Side-chain substitutions in a minibinder against a bacterial adenylate cyclase

The target is a bacterial adenylate cyclase, represented by this sequence: MTKEIEKKYLIDINKLPSLTQGIEIKQGYISTSLRATTRIRVAGDKAYLTLKGRTQGLTRTEFEYQIPIEDAIQMLAEFCEGSAIEKTRYLVKQSKHTWEIDVFHGDNHGLVVAEIELGSEDESYDLPEWVTEDVSHEVKYCNSNLLTNPYKNWL

The starting design is a minibinder of 88 residues: NLGNLSLEEVLETFQEVRIEYEFSIEAADDILMRAFRARKAGDTKAYKAALNDLIKAFKSILDYYPDLSEEDKKKLRGMIESVKKLAQ

Predicted complex (target, then binder):
């Protein structure tokens, strides 16, 4: 199983196709440390516990478990620091690639970000007309940073 | 010398930088993994692309985190210089 390269873009909302059948996502973090993160995520009717370690160069240790949704809701309420990230994720197919379009809610309302996973650095893909700036390297768009410095505070 | 680090030393130095949320460092960790894998594969174009993205990620960290210690800022600036040399 190969982890792909993830690219993240801003979008021109006026050119975006109609979005349907979005998945509601709510996620939070139980701990963040120099050794690993522990994340709780509710996505639609499923929920997940994810532990992700630091890279060892070629690899990184990661565990993900599907957990009962009622447990995840309780963990989000009782064990997570700060507010949760809330967003609706839409899938948009373009040629042989699937784009993930995240529409953020709450304190991040107004932010829309598109993501695509690639199999390699040199993988060719067409940029849809609604894709604008590549923000893959901008840490402020990371979900953890959107918790502590939400979009409403960028102005 | 923080300006003449190997890729392995960049990895070790970055792990010493204190950032409270791993998603901020996850992007840099992912890019480091890409660089190591590309070097092992002998893919020079992918290696240099990953190194250039790593420079951008380290600069973004410097710009975004006003509470970084002067020691951590020095490490980040040193790693940027080191990675630029590796990318040449």
């Amino acid at each position: 199983m190969t982890k792909e390269i993830e690219k993240k873009y801003l979008i021109d909302i006026n050119k975006l196709p109609s979005l349907t059948q979005g998945i509601e996502i709510k996620q939070g973090y139980i701990s963040t440390s120099l050794r690993a993160t522990t994340r709780i995520r509710v996505a639609g009717d499923k929920a997940y516990l994810t532990l992700k370690g630091r890279t060892q160069g070629l690899t990184r240790t990661e565990f993900e478990y599907q957990i009962p949704i009622e447990d995840a809701i309780q963990m989000l309420a009782e064990f997570c620091e700060g507010s949760a990230i809330e967003k609706t994720r839409y899938l948009v197919k373009q040629s042989k690639h699937t784009w993930e379009i995240d529409v953020f809610h709450g304190d991040n309302h107004g932010l829309v970000v598109a993501e695509i996973e690639l199999g390699s650095e040199d993988e060719s893909y067409d940029l849809p007309e609604w894709v604008t700036e590549d923000v893959s390297h901008e840490v402020k768009y990371c979900n953890s940073n959107l918790l502590t410095n939400p979009y409403k505070n960028w102005l | 010398n923080l300006g003449n680090l190997s890729l392995e030393e960049v990895l070790e130095t970055f792990q010493e930088v204190r950032i409270e949320y791993e998603f901020s460092i996850e992007a840099a960790d992912d890019i480091l993994m890409r660089a190591f894998r590309a070097r092992k594969a002998g893919d020079t174009k992918a290696y240099k692309a990953a190194l250039n993205d790593l420079i951008k990620a380290f600069k973004s960290i410097l710009d975004y985190y006003p509470d970084l210690s002067e020691e951590d800022k020095k490490k980040l600036r040193g790693m940027i210089e080191s990675v630029k040399k590796l990318a040449q």

All structures and binding effects described here are computed, and none has been measured.

(1) The M33D variant is built from the starting design, the first incumbent, and is predicted to be the weaker binder. Met33, in the binder's second helix, lies against Thr55, Thr59 and Arg60 of a target loop. With aspartate there, the binder cannot be placed reliably on the target. A short, charged side chain probably cannot replace the flexible nonpolar packing of methionine, even with an arginine nearby. Met33 stays.

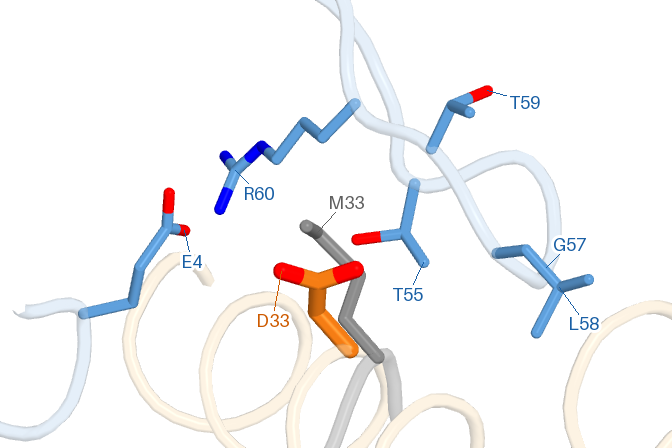
M33D beside target Thr55, Leu58, Thr59 and Arg60, with the old side chain in gray, the new one in orange and the target's residues in blue. Here and below, any dashes link polar atoms that lie close in one sampled model; only those that persist from model to model count as bonds in the text.

(2) The modelled grip of the S24N variant on the target neither tightens nor loosens. Binder Ser24 only grazes target Val139, Cys142, Ser144 and Asn145, and asparagine keeps just the faint touch on Asn145. Elsewhere, binder Ile31 meets target His137 and binder Tyr64 meets target Asn149, while binder Ser60 loses its hydrogen bond to the His137 backbone. These shifts may offset one another, and the swap is not kept.

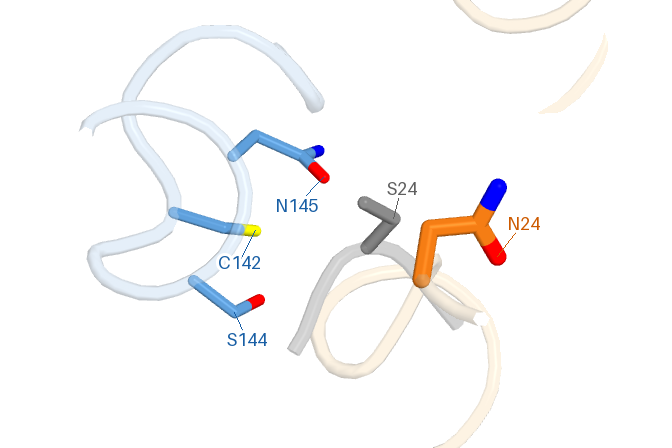
S24N with target Cys142, Ser144 and Asn145.

(3) One would expect the S24G variant to bind the target about as tightly as the incumbent does. Glycine still brushes target Val139 and Asn145, and binder Tyr65 comes to rest on Val139, although the bond from binder Ser60 to target His137 is again lost. Since enlarging and removing the side chain both make little difference, Ser24 appears to contribute little in this design. The incumbent is unchanged.

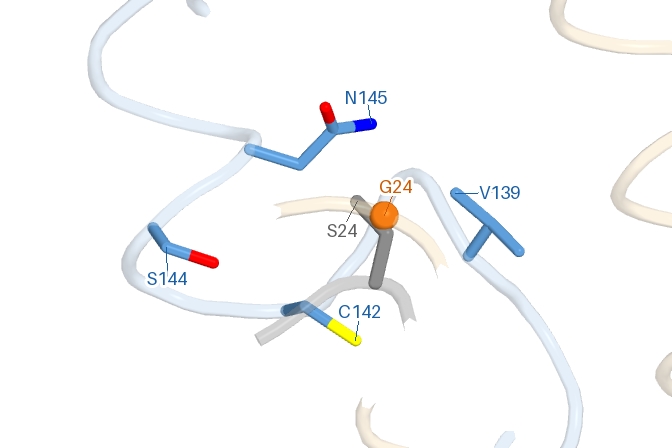
S24G with target Val139, Cys142, Ser144 and Asn145.

(4) With D29Q, the binder is predicted to engage the target less readily. Asp29, in the second helix, sits against target Arg54 and Thr55 and forms a salt bridge with the arginine. The glutamine variant yields no trustworthy arrangement of the complex. Glutamine can form hydrogen bonds but is longer and uncharged, which suggests that a compact negative partner for Arg54 matters here. Asp29 is retained.

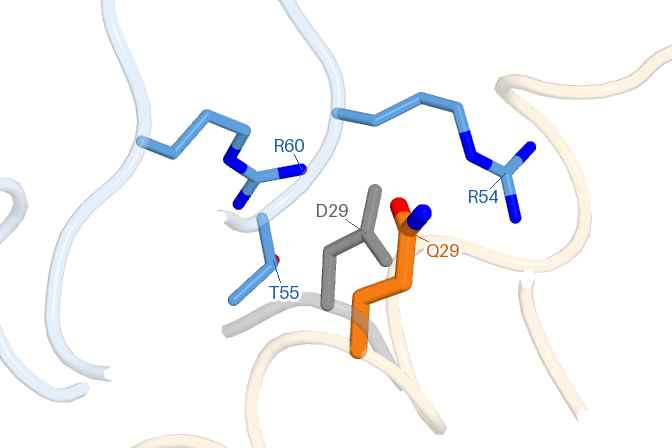
D29Q near target Arg54, Thr55 and Arg60.

(5) The K40V variant, made from the incumbent, is computed to be neither a stronger nor a weaker binder. Lys40 of the second helix contacts target Leu58, and valine does the same, though binder Ser60 gives up its bond to the backbone of target His137. The leucine presumably uses the hydrocarbon portion of lysine and has little need of its charge. The swap is not carried forward.

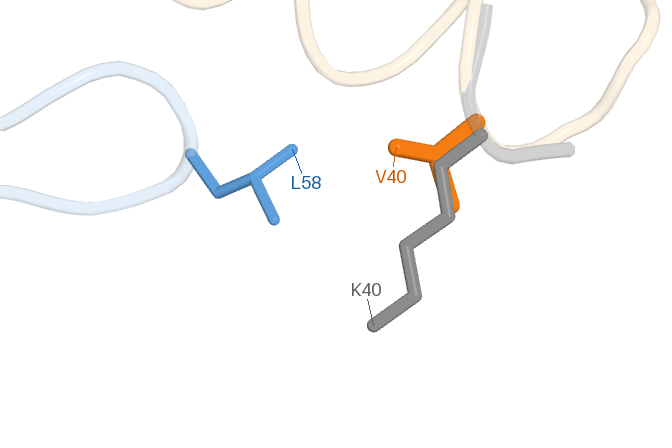
K40V next to target Leu58.

(6) The predicted hold of the R18M variant on the target is essentially unchanged. Arg18, in a binder loop, makes only glancing contact with target Leu34, whereas methionine settles against target Arg54. An uncharged, flexible side chain is a reasonable neighbour for the aliphatic stem of an arginine, but the new contact brings no evident advantage. The incumbent keeps Arg18.

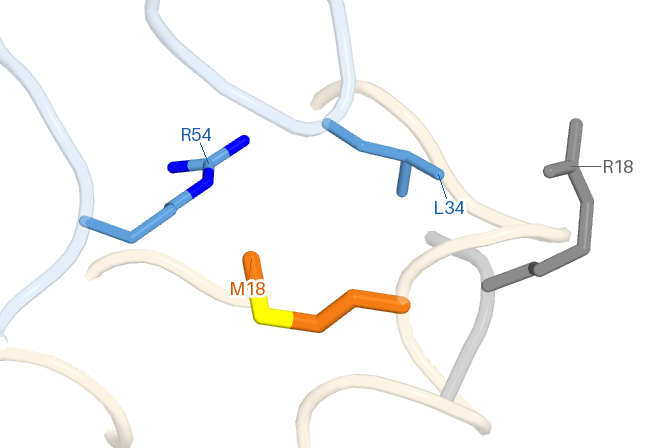
R18M with target Leu34 and Arg54.

(7) Compared with the incumbent, the F14H variant would be expected to bind about as tightly. Phe14, in the binder's first helix, scarcely reaches target Arg54, and the smaller, more polar histidine has no lasting contact with the target. Binder Tyr65 meanwhile gains packing against target Val139. Position 14 seems peripheral to the interface, and the round leaves the incumbent in place.

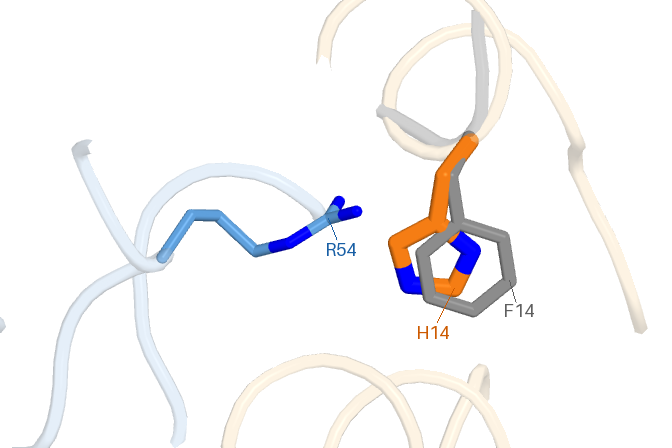
F14H and target Arg54.

(8) Carrying E22Y, the binder is modelled to bind much as before. Glu22, a loop residue, lies against target Thr32 and Ser33 and hydrogen-bonds to the backbone of Leu34. Tyrosine instead leans on target Thr37 and Arg54, and the bond from binder Ser60 to target His137 disappears. Aromatic packing may roughly repay the lost polar contacts, or neither set may count for much. The swap is set aside.

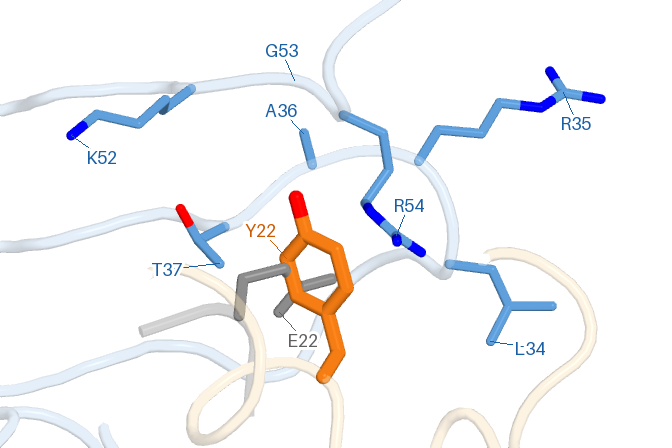
E22Y among target Leu34, Thr37, Lys52 and Arg54.

(9) The R34I variant is derived from the incumbent, and its predicted binding is neither stronger nor weaker. Arg34, in the second helix, touches target Ile5 and pairs with Glu121, but also sits near the like charge of target Lys7. Isoleucine keeps the Ile5 contact and removes both attraction and repulsion, which plausibly cancel. Binder Arg18, Phe23 and Ser24 pick up contacts with target Leu34, Cys142 and Val139, respectively, while binder Met33 leaves target Thr55. Arg34 remains.

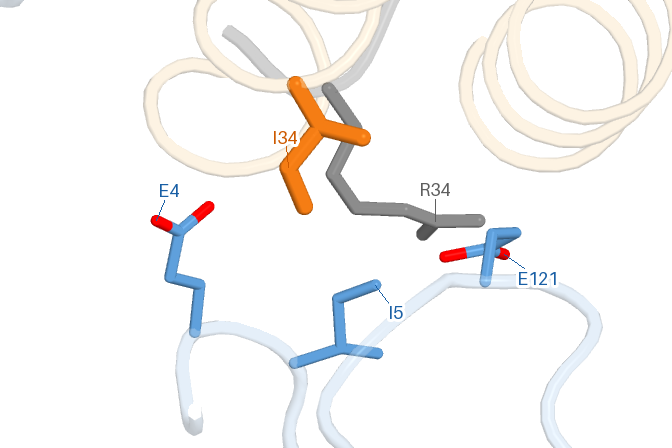
R34I with target Glu4, Ile5 and Glu121.

(10) The computed grip of the R18W variant is no tighter and no looser than that of the incumbent. Like methionine in round 6, tryptophan exchanges the arginine's light touch on target Leu34 for packing against target Arg54. Three quite different side chains thus perform alike, implying that this loop position is permissive. The swap is not adopted.

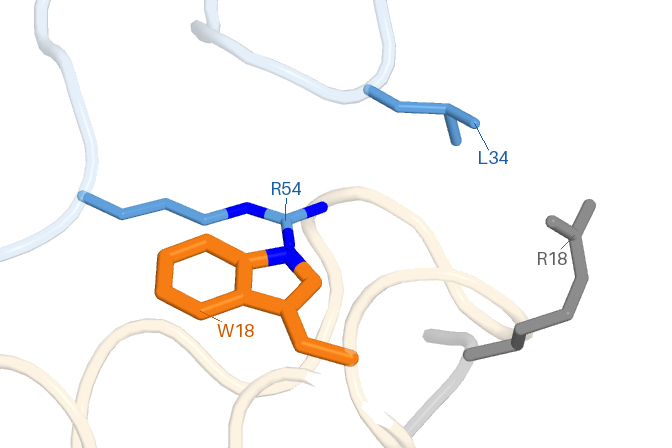
R18W with target Leu34 and Arg54.

(11) One would expect the E22K variant to bind just about as well as the incumbent. The charge reversal abolishes the glutamate's contacts with target Thr32, Ser33 and Leu34, and lysine finds no stable partner. Binder Leu11 gains a contact with target Gln56, while binder Ser60 loses its bond to target His137. Taken with round 8, this suggests that the contacts of Glu22 are dispensable. The incumbent stands.

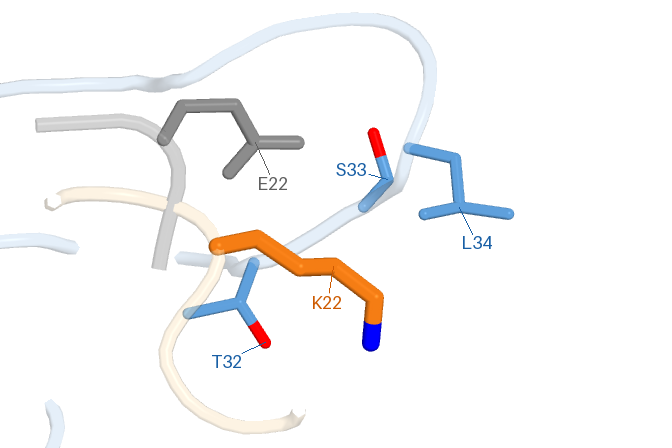
E22K near target Thr32, Ser33 and Leu34, with the old binder superimposed on the new pose.

(12) With K40G, the binder is expected to bind the target less readily. Whereas Lys40 rests on target Leu58, the glycine variant has no dependable bound model from which to read contacts. Because valine is tolerated here, loss of charge is an unlikely cause. More probably, glycine offers Leu58 no side chain to lie against, and its flexibility may also unsettle the second helix. Lys40 is kept.

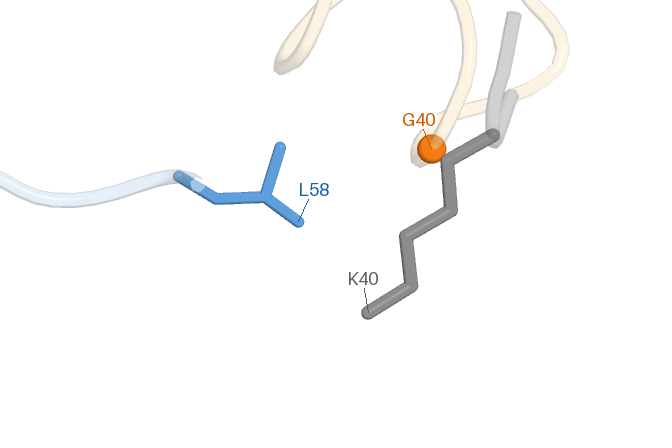
K40G next to target Leu58.

(13) The Y65L variant, built on the incumbent, is predicted to be the weaker binder of the two. Tyr65, in the loop after the binder's third helix, hydrogen-bonds to target Asn145. Leucine has neither the hydroxyl nor the reach of tyrosine, so loss of that bond is a plausible explanation, although the variant's placement on the target is too uncertain to confirm it. The swap is dropped.

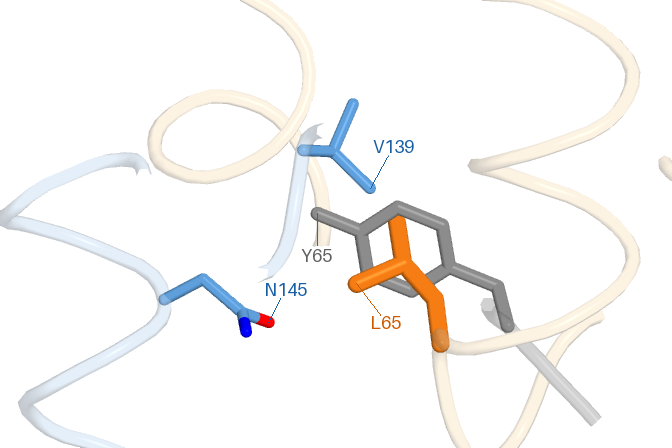
Y65L with target Val139 and Asn145.

(14) The modelled grip of the F23G variant on the target tightens. Phe23, at the start of the second helix, presses against target Tyr29 and Ser144. Glycine gives up that packing, but its backbone forms a hydrogen bond to Ser144, and the adjacent binder Ser24 now lies against target Val139. The likely reading is that the bulky ring holds this end of the helix away from a surface that suits close backbone contact. F23G is carried forward in the new incumbent.

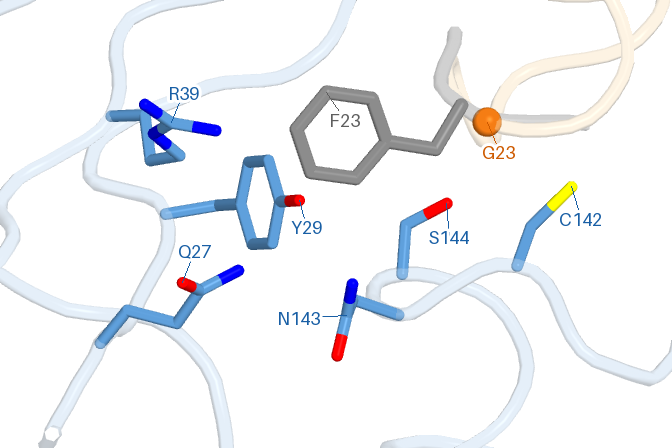
F23G among target Tyr29, Cys142, Asn143 and Ser144.

(15) One would expect the A27L variant, compared with the incumbent bearing F23G, to bind the target far more tightly. Ala27, a turn along the second helix from Gly23, makes no persistent contact with the target, whereas leucine reaches target His137. The larger nonpolar side chain probably fills a gap against the histidine ring while remaining well suited to a helix. The gain comes despite loss of the salt bridge between binder Asp53 and target Lys7. The F23G/A27L design becomes the incumbent.

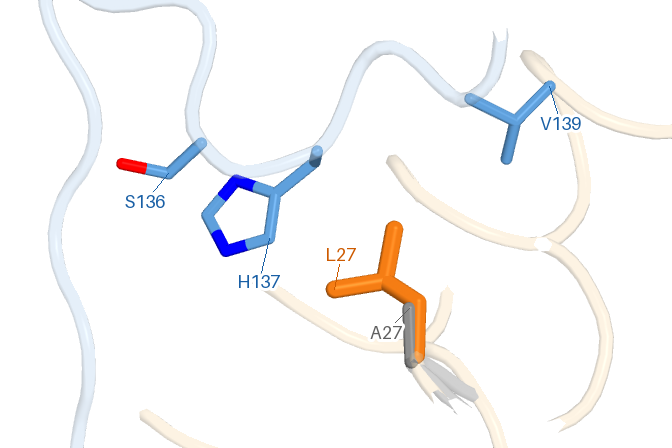
A27L with target Ser136, His137 and Val139.

(16) With Y64M added to the incumbent, the binder is computed to bind the target less readily. Tyr64, in the third helix, lies across target Val139, Lys140 and Asn145, and methionine touches the same residues. The only other change is that binder Asp53 no longer sits close to the like charge of target Glu121, so the contacts do not explain the decline. A broad, rigid ring may simply cover this patch better than a flexible chain. Tyr64 stays.

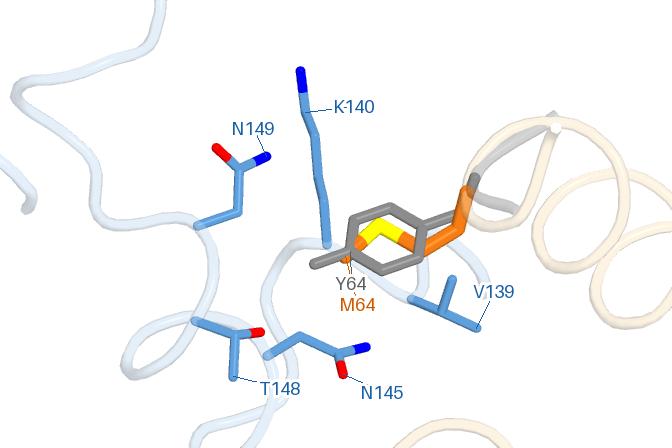
Y64M with target Val139, Lys140, Asn145, Thr148 and Asn149.

The best design of the series is F23G/A27L, which has a confidently modelled interface and is predicted to bind far better than the starting design: NLGNLSLEEVLETFQEVRIEYEGSIELADDILMRAFRARKAGDTKAYKAALNDLIKAFKSILDYYPDLSEEDKKKLRGMIESVKKLAQ

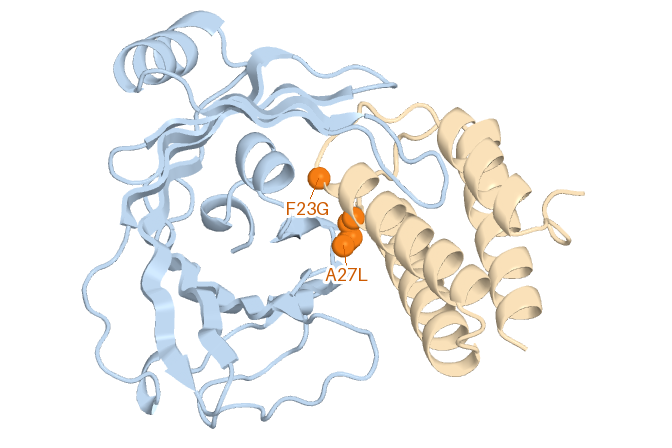
The whole final complex, with the target in pale blue, the binder in pale orange and the F23G/A27L changes as orange spheres.

Against this target, the predictions favor a binder whose second helix spans two regions, the stretch from Lys52 to Arg60 and the patch from His137 to Asn145. At the first, they favor a short acidic side chain at binder position 29 to pair with target Arg54, methionine at 33 to lie along the loop, and some hydrocarbon at 40, from lysine or valine, to meet target Leu58. In the final model, binder Glu26 and Asp30 also form salt bridges with target Lys52 and Arg60, respectively, binder Phe36 and Arg37 contact target Leu58, and binder Tyr21 packs broadly around target Thr37 and Gly53, although no swap tests these positions.

At the second region, the predictions favor glycine at binder position 23, where the backbone can approach target Ser144, and leucine at 27, which reaches target His137 and gives the largest gain, tested only with Gly23 present. They also prefer tyrosine to methionine at 64 and, in the starting design, tyrosine to leucine at 65. Binder positions 14, 18, 22, 24 and 34 accept the swaps tried without predicted benefit. The choices to avoid, on this evidence, are a bulky ring at 23, a side chain too short to reach the target at 27, a neutral replacement for the acid at 29, a short acid at 33, glycine at 40, and a nonaromatic substitute for the tyrosine at 64 or 65.